Student: What surface of the target does this antibody Fv cover?

Tutor: The target is an antitoxin VbhA domain-containing protein from Corynebacterium. The Fv covers helical stretches and adjoining loops, where hydrophobic side chains and exposed backbone lie among charged residues. Every structure and binding effect we discuss is computed, not measured.

Student: Here is the target sequence: MKLKVRRFTNAELRARQRDLRAKLTESLGVALPSDDVLKELAWSGGFTYEQRDIYDELRRVESLLGER

And here is the starting binder: VH: QITLKESGPTLVKPTQTLTLTCTFSGFSPSTSGGLISWIRQPPGKALEWLASIFGKNIKSYNPSLKSRLTVTKDTSKNQVVLTMTNMDPVDTATYYCARVERRSFAYWGQGTLVTVSS VL: DIQMTQSPSSLSTSVGDRVTITCRASQDIRKWLAWYQQKPGKAPKLLIYDATNLQSGVASRFSGSGSGTDFTFTISSLQPEDVATYFCQQDITNYRTFGQGTKLEIK

How do they fit together?

Tutor: Numbering runs sequentially along each chain, and binder residues carry VH or VL. The VH loops reach the target's Val30, Pro33 and the helix from Val37 to Ser44. VL meets the target loop from Gly45 to Thr48, then Tyr49 and Arg52. Each variant is made from the best design so far, the template.

Student: What comes of VH Arg102Ser with VL Asn94Arg?

Tutor: Predicted binding is far weaker. In the template, VH Arg102 in CDR-H3 rests against target Trp43. VL Asn94 in CDR-L3 lies along target Gly46, Phe47 and Thr48, and forms backbone-to-backbone hydrogen bonds with Gly45 and Phe47. The variant cannot be placed reliably, so neither replacement can be singled out, and both are dropped.

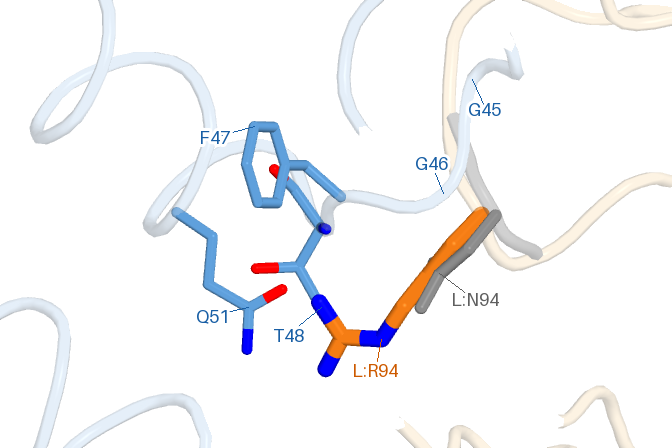
VL Asn94Arg on the earlier pose, near target Gly45 to Thr48, with the old side chain gray, the new one orange and target residues blue. Here and below, any dashes link polar atoms that lie close in one sampled model; a bond that most other predictions lack is treated as absent in the text.

Student: And VH Phe54Ser, in CDR-H2?

Tutor: Predicted affinity falls sharply. The phenylalanine ring covers Val37, Glu40 and Leu41 on the target helix, and with serine no dependable binding arrangement emerges. A small hydroxyl side chain probably cannot replace the ring's broad nonpolar surface. The template keeps phenylalanine.

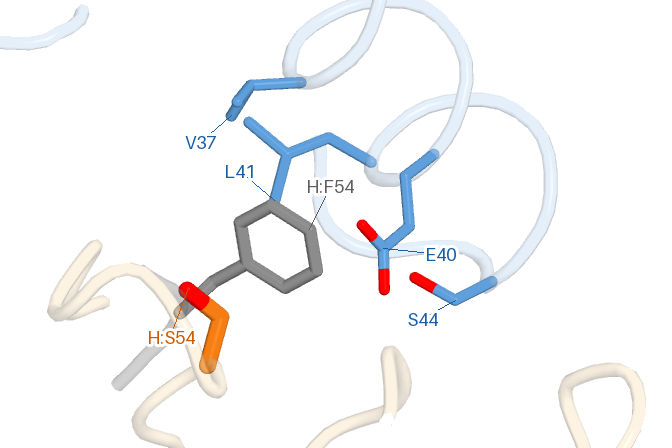
VH Phe54Ser beside target Val37, Glu40, Leu41 and Ser44.

Student: How does VL Thr93Ile, in CDR-L3, fare?

Tutor: It is about level by the score, so the template stays. Threonine leans on target Tyr49, whereas isoleucine only grazes Thr48. Elsewhere, CDR-H3 gains contacts with target Trp43 but gives up others with Ala42 and Ser44, and these changes may cancel.

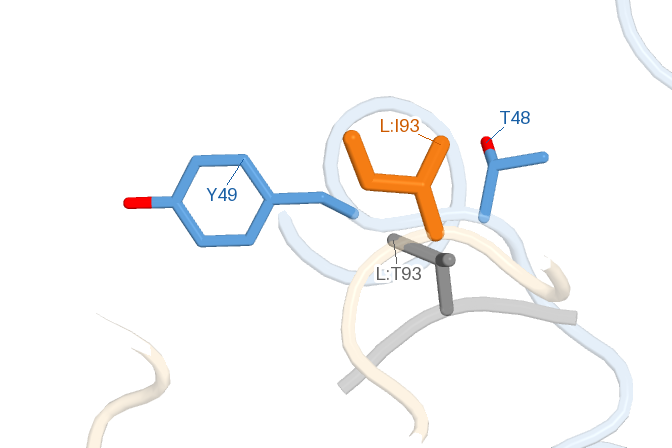
VL Thr93Ile near target Thr48 and Tyr49, with the old binder laid onto the new pose.

Student: What about VH Val100His with VL Gln27Ile?

Tutor: Predicted binding is essentially unchanged. Histidine in CDR-H3 sits against target Ser44, as valine does, while the CDR-L1 replacement loses a faint touch on target Tyr49. VH Arg99 gains a salt bridge to target Glu40, perhaps offsetting lost hydrogen bonds to Ala42 and Gly45. Neither replacement is kept.

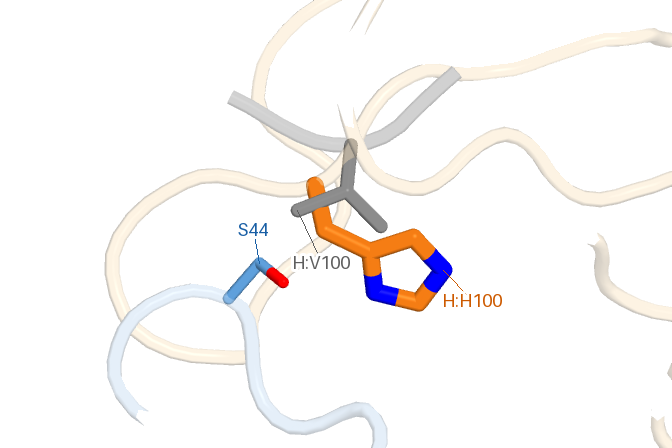
VH Val100His beside target Ser44.

Student: What happens with VH Leu35Ile and VH Phe54Asn?

Tutor: That variant is far inferior by the score and is set aside. In the template, VH Leu35 in CDR-H1 touches target Ser44 and VH Phe54 covers the same helix; the variant has no trustworthy placement. Exchanging the ring for a polar group again looks costly, though the isoleucine may contribute.

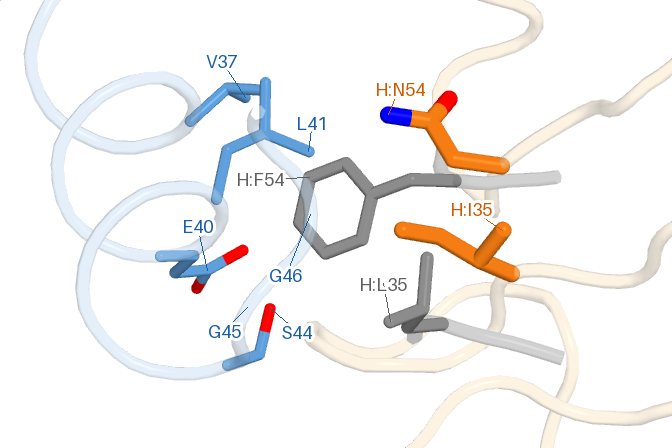
VH Phe54Asn and VH Leu35Ile near target Val37, Glu40, Leu41 and Ser44 to Gly46.

Student: And VH Thr31Ser together with VL Tyr95Gln?

Tutor: Predicted binding is stronger, and this becomes the template. VH Thr31 in CDR-H1 lies against target Glu40. Serine lets that contact go, but neighboring VH Ser32 now hydrogen-bonds to Glu40, a natural pairing of hydroxyl and carboxylate. VL position 95 has no lasting target contact either way. Elsewhere, VH Leu35 leaves target Ser44, and VL Asn94 loses its bond to Gly45. The new hydrogen bond may explain the gain, but neither replacement can take sole credit.

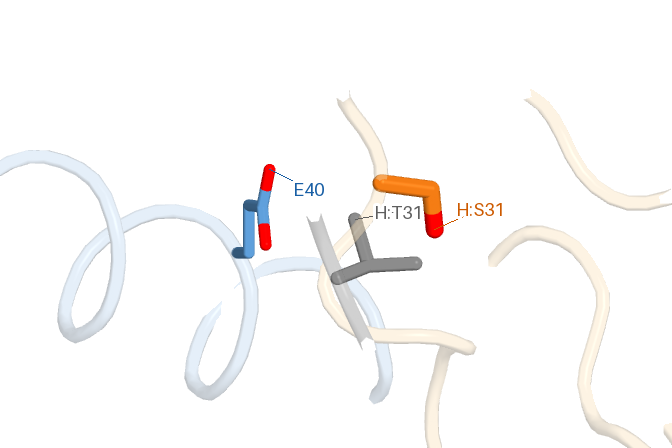
VH Thr31Ser beside target Glu40.

Student: How about VL Ile92Leu with VL Thr93Ile?

Tutor: Predicted affinity falls, so both are dropped. Both original residues press on target Tyr49. Leucine still does, but the new isoleucine merely skims Thr48, Tyr49 and Glu50. The binder shifts, and VL Asn94 loses its contact with target Gly46 and its backbone bond to Phe47. A new salt bridge from VL Arg30 to target Asp53 apparently does not compensate.

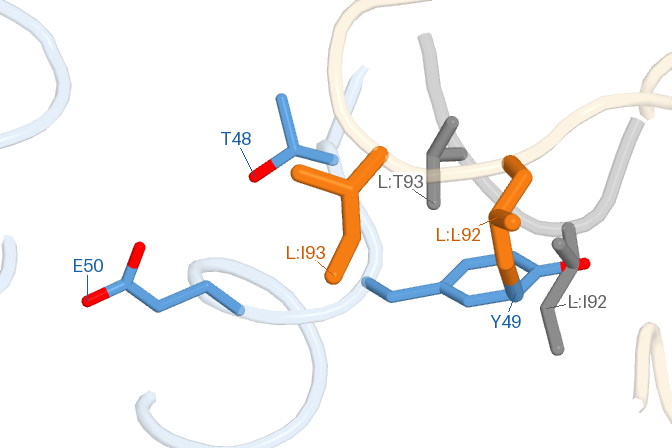
VL Ile92Leu and VL Thr93Ile near target Thr48 to Glu50, with the old binder on the new pose.

Student: What do VH Arg102Glu and VL Asn94Trp do?

Tutor: They make predicted binding much weaker and are not retained. Glutamate hardly reaches target Trp43, where arginine rests. Tryptophan keeps asparagine's contacts with target Gly46 to Thr48, but loses the backbone bond to Phe47, and VL Ile92 comes off Tyr49. Its bulk may disturb the fit between the loops, although the charge reversal in VH could also matter.

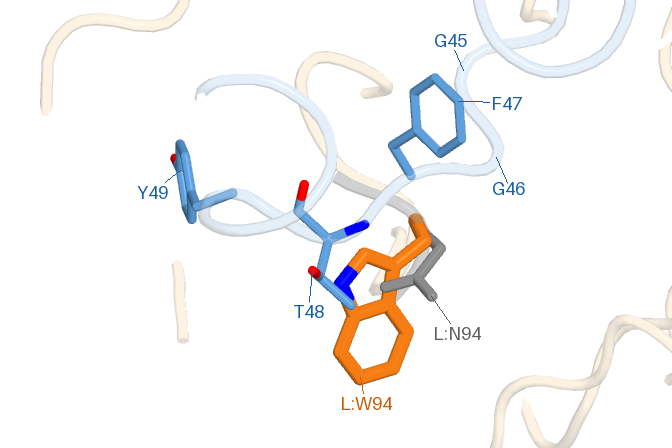
VL Asn94Trp beside target Gly45 to Tyr49.

Student: What does VL Thr93Ile do alone on the present template?

Tutor: Here it is inferior by the score, and threonine stays. Both side chains contact target Tyr49, so the local contact does not explain it. Farther away, VH Ile58 leaves target Pro33, VH Val100 leaves Ser44, and hydrogen bonding to Glu40 passes from VH Ser32 to VH Ser30 and VH Ser31. A replacement that is neutral on one template can be costly on another.

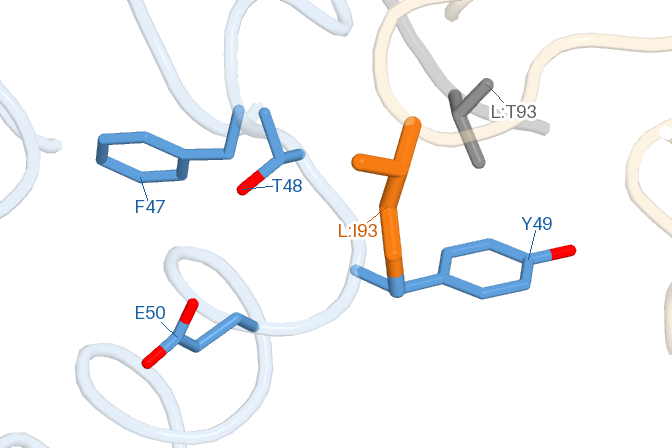
VL Thr93Ile beside target Phe47 to Glu50.

Student: And VL Thr93Val?

Tutor: Predicted binding is weaker, leaving the template as it is. Valine has threonine's shape with a methyl in place of the hydroxyl, yet it settles on target Gly46, Phe47 and Thr48 instead of Tyr49. The same VH contacts with target Pro33 and Ser44 disappear, suggesting that this position influences how the whole Fv sits.

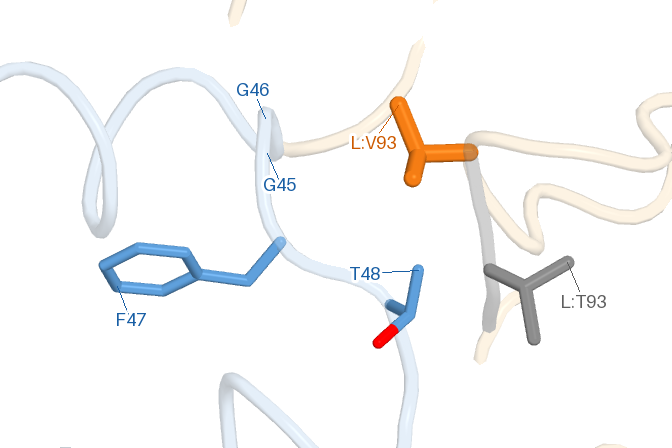
VL Thr93Val near target Gly45 to Thr48, with the old binder on the new pose.

Student: What follows from VL Asn53Ser, in CDR-L2?

Tutor: Predicted affinity holds about steady. Neither side chain engages the target consistently, which probably explains why exchanging these small polar residues matters so little. It is not carried forward.

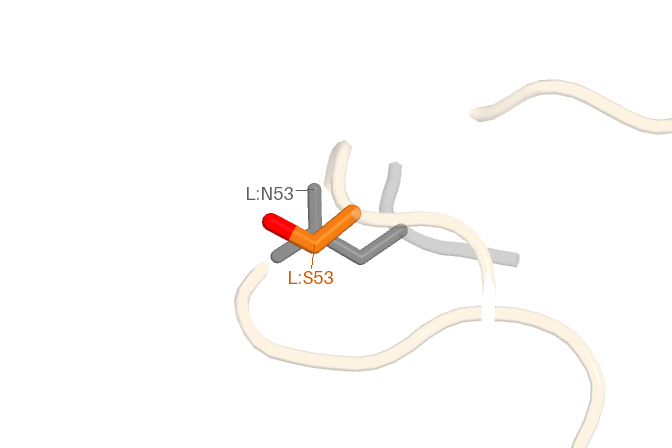
VL Asn53Ser, with no target residue close enough to draw.

Student: How do VH Ser30His and VH Phe54Ser turn out?

Tutor: Predicted affinity falls steeply, and the pair is discarded. VH Ser30 has no stable target contact in the template, whereas VH Phe54 covers target Val37, Glu40 and Leu41. The variant's position on the target is uncertain. Losing the ring could suffice, since VH Phe54Ser alone has a similar effect on the starting design.

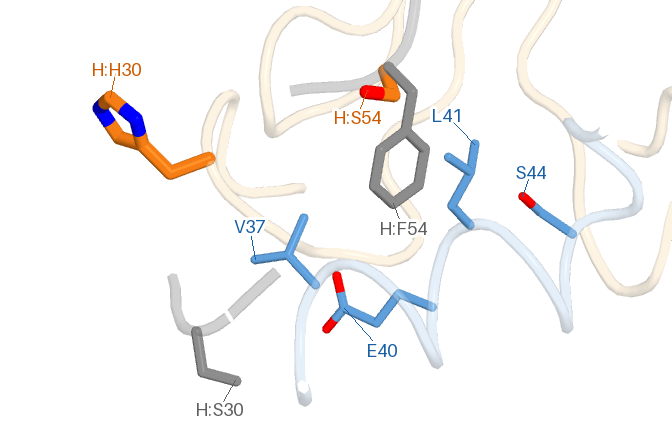
VH Phe54Ser and VH Ser30His on the earlier pose, near target Val37, Glu40, Leu41 and Ser44.

Student: What about VH Ser32Glu with VL Thr93Ile?

Tutor: By the score it is inferior, so neither is adopted. Glutamate touches target Val37 and gives up serine's hydrogen bond to Glu40, plausibly because two carboxylates repel. The isoleucine loses threonine's hold on target Tyr49 without finding another, and contacts with target Pro33 and Gly46 also lapse elsewhere. Either replacement could be responsible.

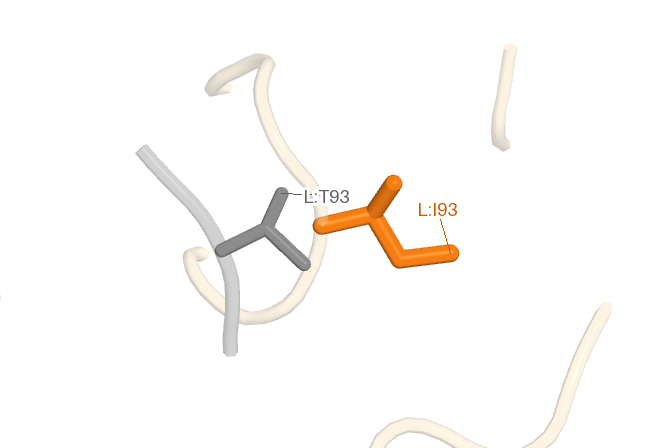
VL Thr93Ile, with the old binder on the new pose and no target residue close enough to draw.

Student: And VL Thr93Leu with VL Arg96Ser?

Tutor: Predicted binding is about the same, and the template stands. Leucine only brushes target Thr48 and Tyr49, where threonine sits against Tyr49, and serine loses arginine's hydrogen bonds to the backbone of target Ser44 and Gly45. VL Asn94 also parts from target Phe47. New VH contacts with target Val30 and Trp43 may compensate, but the contacts do not fully explain the tie.

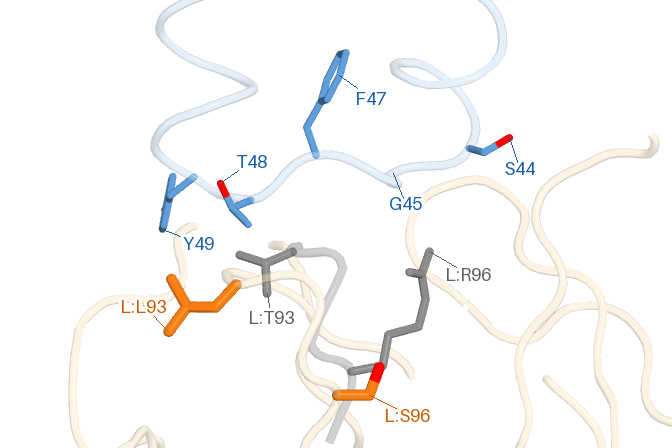
VL Thr93Leu and VL Arg96Ser near target Ser44, Gly45 and Phe47 to Tyr49.

Student: What is the effect of VH Arg103Ser, in CDR-H3?

Tutor: Predicted binding is far weaker, so arginine stays. It lies near target Arg52, and removing a like charge might seem helpful, yet the serine variant finds no convincing placement. That contact does not explain the result. Perhaps arginine supports the loop's shape or its fit against the target backbone, since it hydrogen-bonds to Ala42 in the starting design.

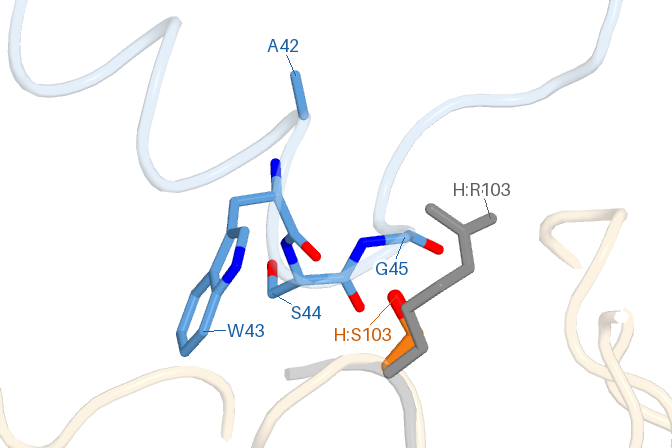
VH Arg103Ser on the earlier pose, near target Ala42 to Gly45.

Student: How does VH Asn57Val with VL Arg30Glu compare?

Tutor: It is superior by the score and becomes the template. In CDR-L1, arginine faces the like charge of target Arg52, whereas glutamate forms a salt bridge with it. In CDR-H2, valine keeps asparagine's contact with target Val30 and offers it a nonpolar partner. VL Asn94 also regains its backbone bond to target Gly45, and VH Arg103 is no longer close to Arg52. Both replacements make chemical sense, but their shares cannot be separated.

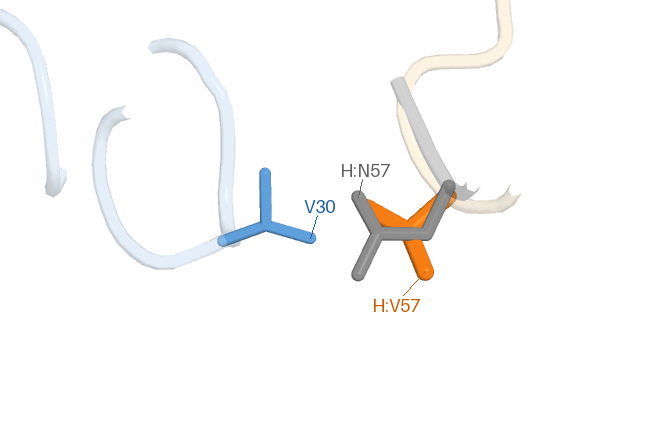
VH Asn57Val beside target Val30.

Student: What happens with VL Asn94Val?

Tutor: Predicted affinity rises, and valine joins the template. It preserves asparagine's backbone bonds to target Gly45 and Phe47 and its contacts with Gly46, Phe47 and Thr48. Nearby, VH Leu35 now reaches target Gly46, and VL Arg96 closes against Gly45. Main-chain bonds need no side-chain amide, and a compact, beta-branched residue may steady the loop for a closer fit.

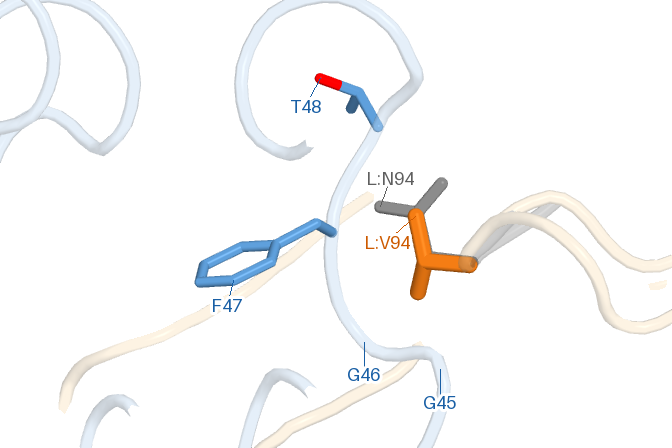
VL Asn94Val beside target Gly45 to Thr48.

Student: And VH Val100Tyr?

Tutor: Predicted binding is much weaker, so valine remains. It sits against target Ser44, while the tyrosine variant yields no reliable complex. Histidine is tolerated here in an earlier paired variant, so a ring as such seems acceptable; tyrosine may be too long for the space.

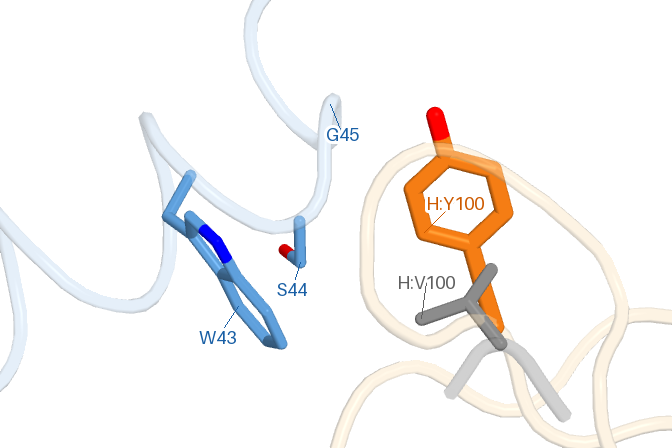
VH Val100Tyr beside target Trp43, Ser44 and Gly45.

Student: Which design comes out best overall?

Tutor: The one carrying VH Thr31Ser, VH Asn57Val, VL Arg30Glu, VL Asn94Val and VL Tyr95Gln. Its predicted binding is far stronger than the starting design's, and its interface is modelled with confidence.

Its sequence is: VH: QITLKESGPTLVKPTQTLTLTCTFSGFSPSSSGGLISWIRQPPGKALEWLASIFGKVIKSYNPSLKSRLTVTKDTSKNQVVLTMTNMDPVDTATYYCARVERRSFAYWGQGTLVTVSS VL: DIQMTQSPSSLSTSVGDRVTITCRASQDIEKWLAWYQQKPGKAPKLLIYDATNLQSGVASRFSGSGSGTDFTFTISSLQPEDVATYFCQQDITVQRTFGQGTKLEIK

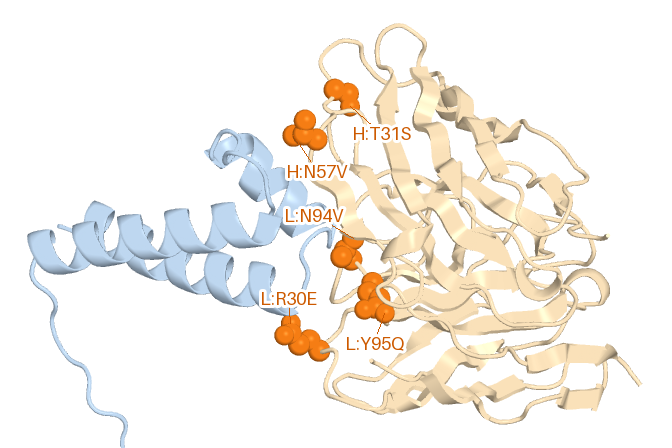
The whole final complex, with the target pale blue, the binder pale orange and side chains that differ from the start as orange spheres.

Student: So what does this target want from a binder?

Tutor: In VH, the predictions favor a broad hydrophobic side chain, VH Phe54, over target Val37, Glu40 and Leu41, and VH Arg103 by the end of that helix. The best design also offers nonpolar VH Val57 to target Val30 and the hydroxyl of VH Ser32 to Glu40, though neither contribution is isolated.

In VL, they favor compact VL Val94, paired backbone to backbone with target Gly45 and Phe47, and VL Thr93 against Tyr49, where no variant with a purely aliphatic substitute comes out ahead. An acidic residue at VL position 30 appears to suit target Arg52, on the evidence of a paired replacement.

They argue against small polar residues at VH position 54, serine at VH position 103 and tyrosine at VH position 100. Large side chains at VL position 94 also look risky, although both examples coincide with the loss of VH Arg102.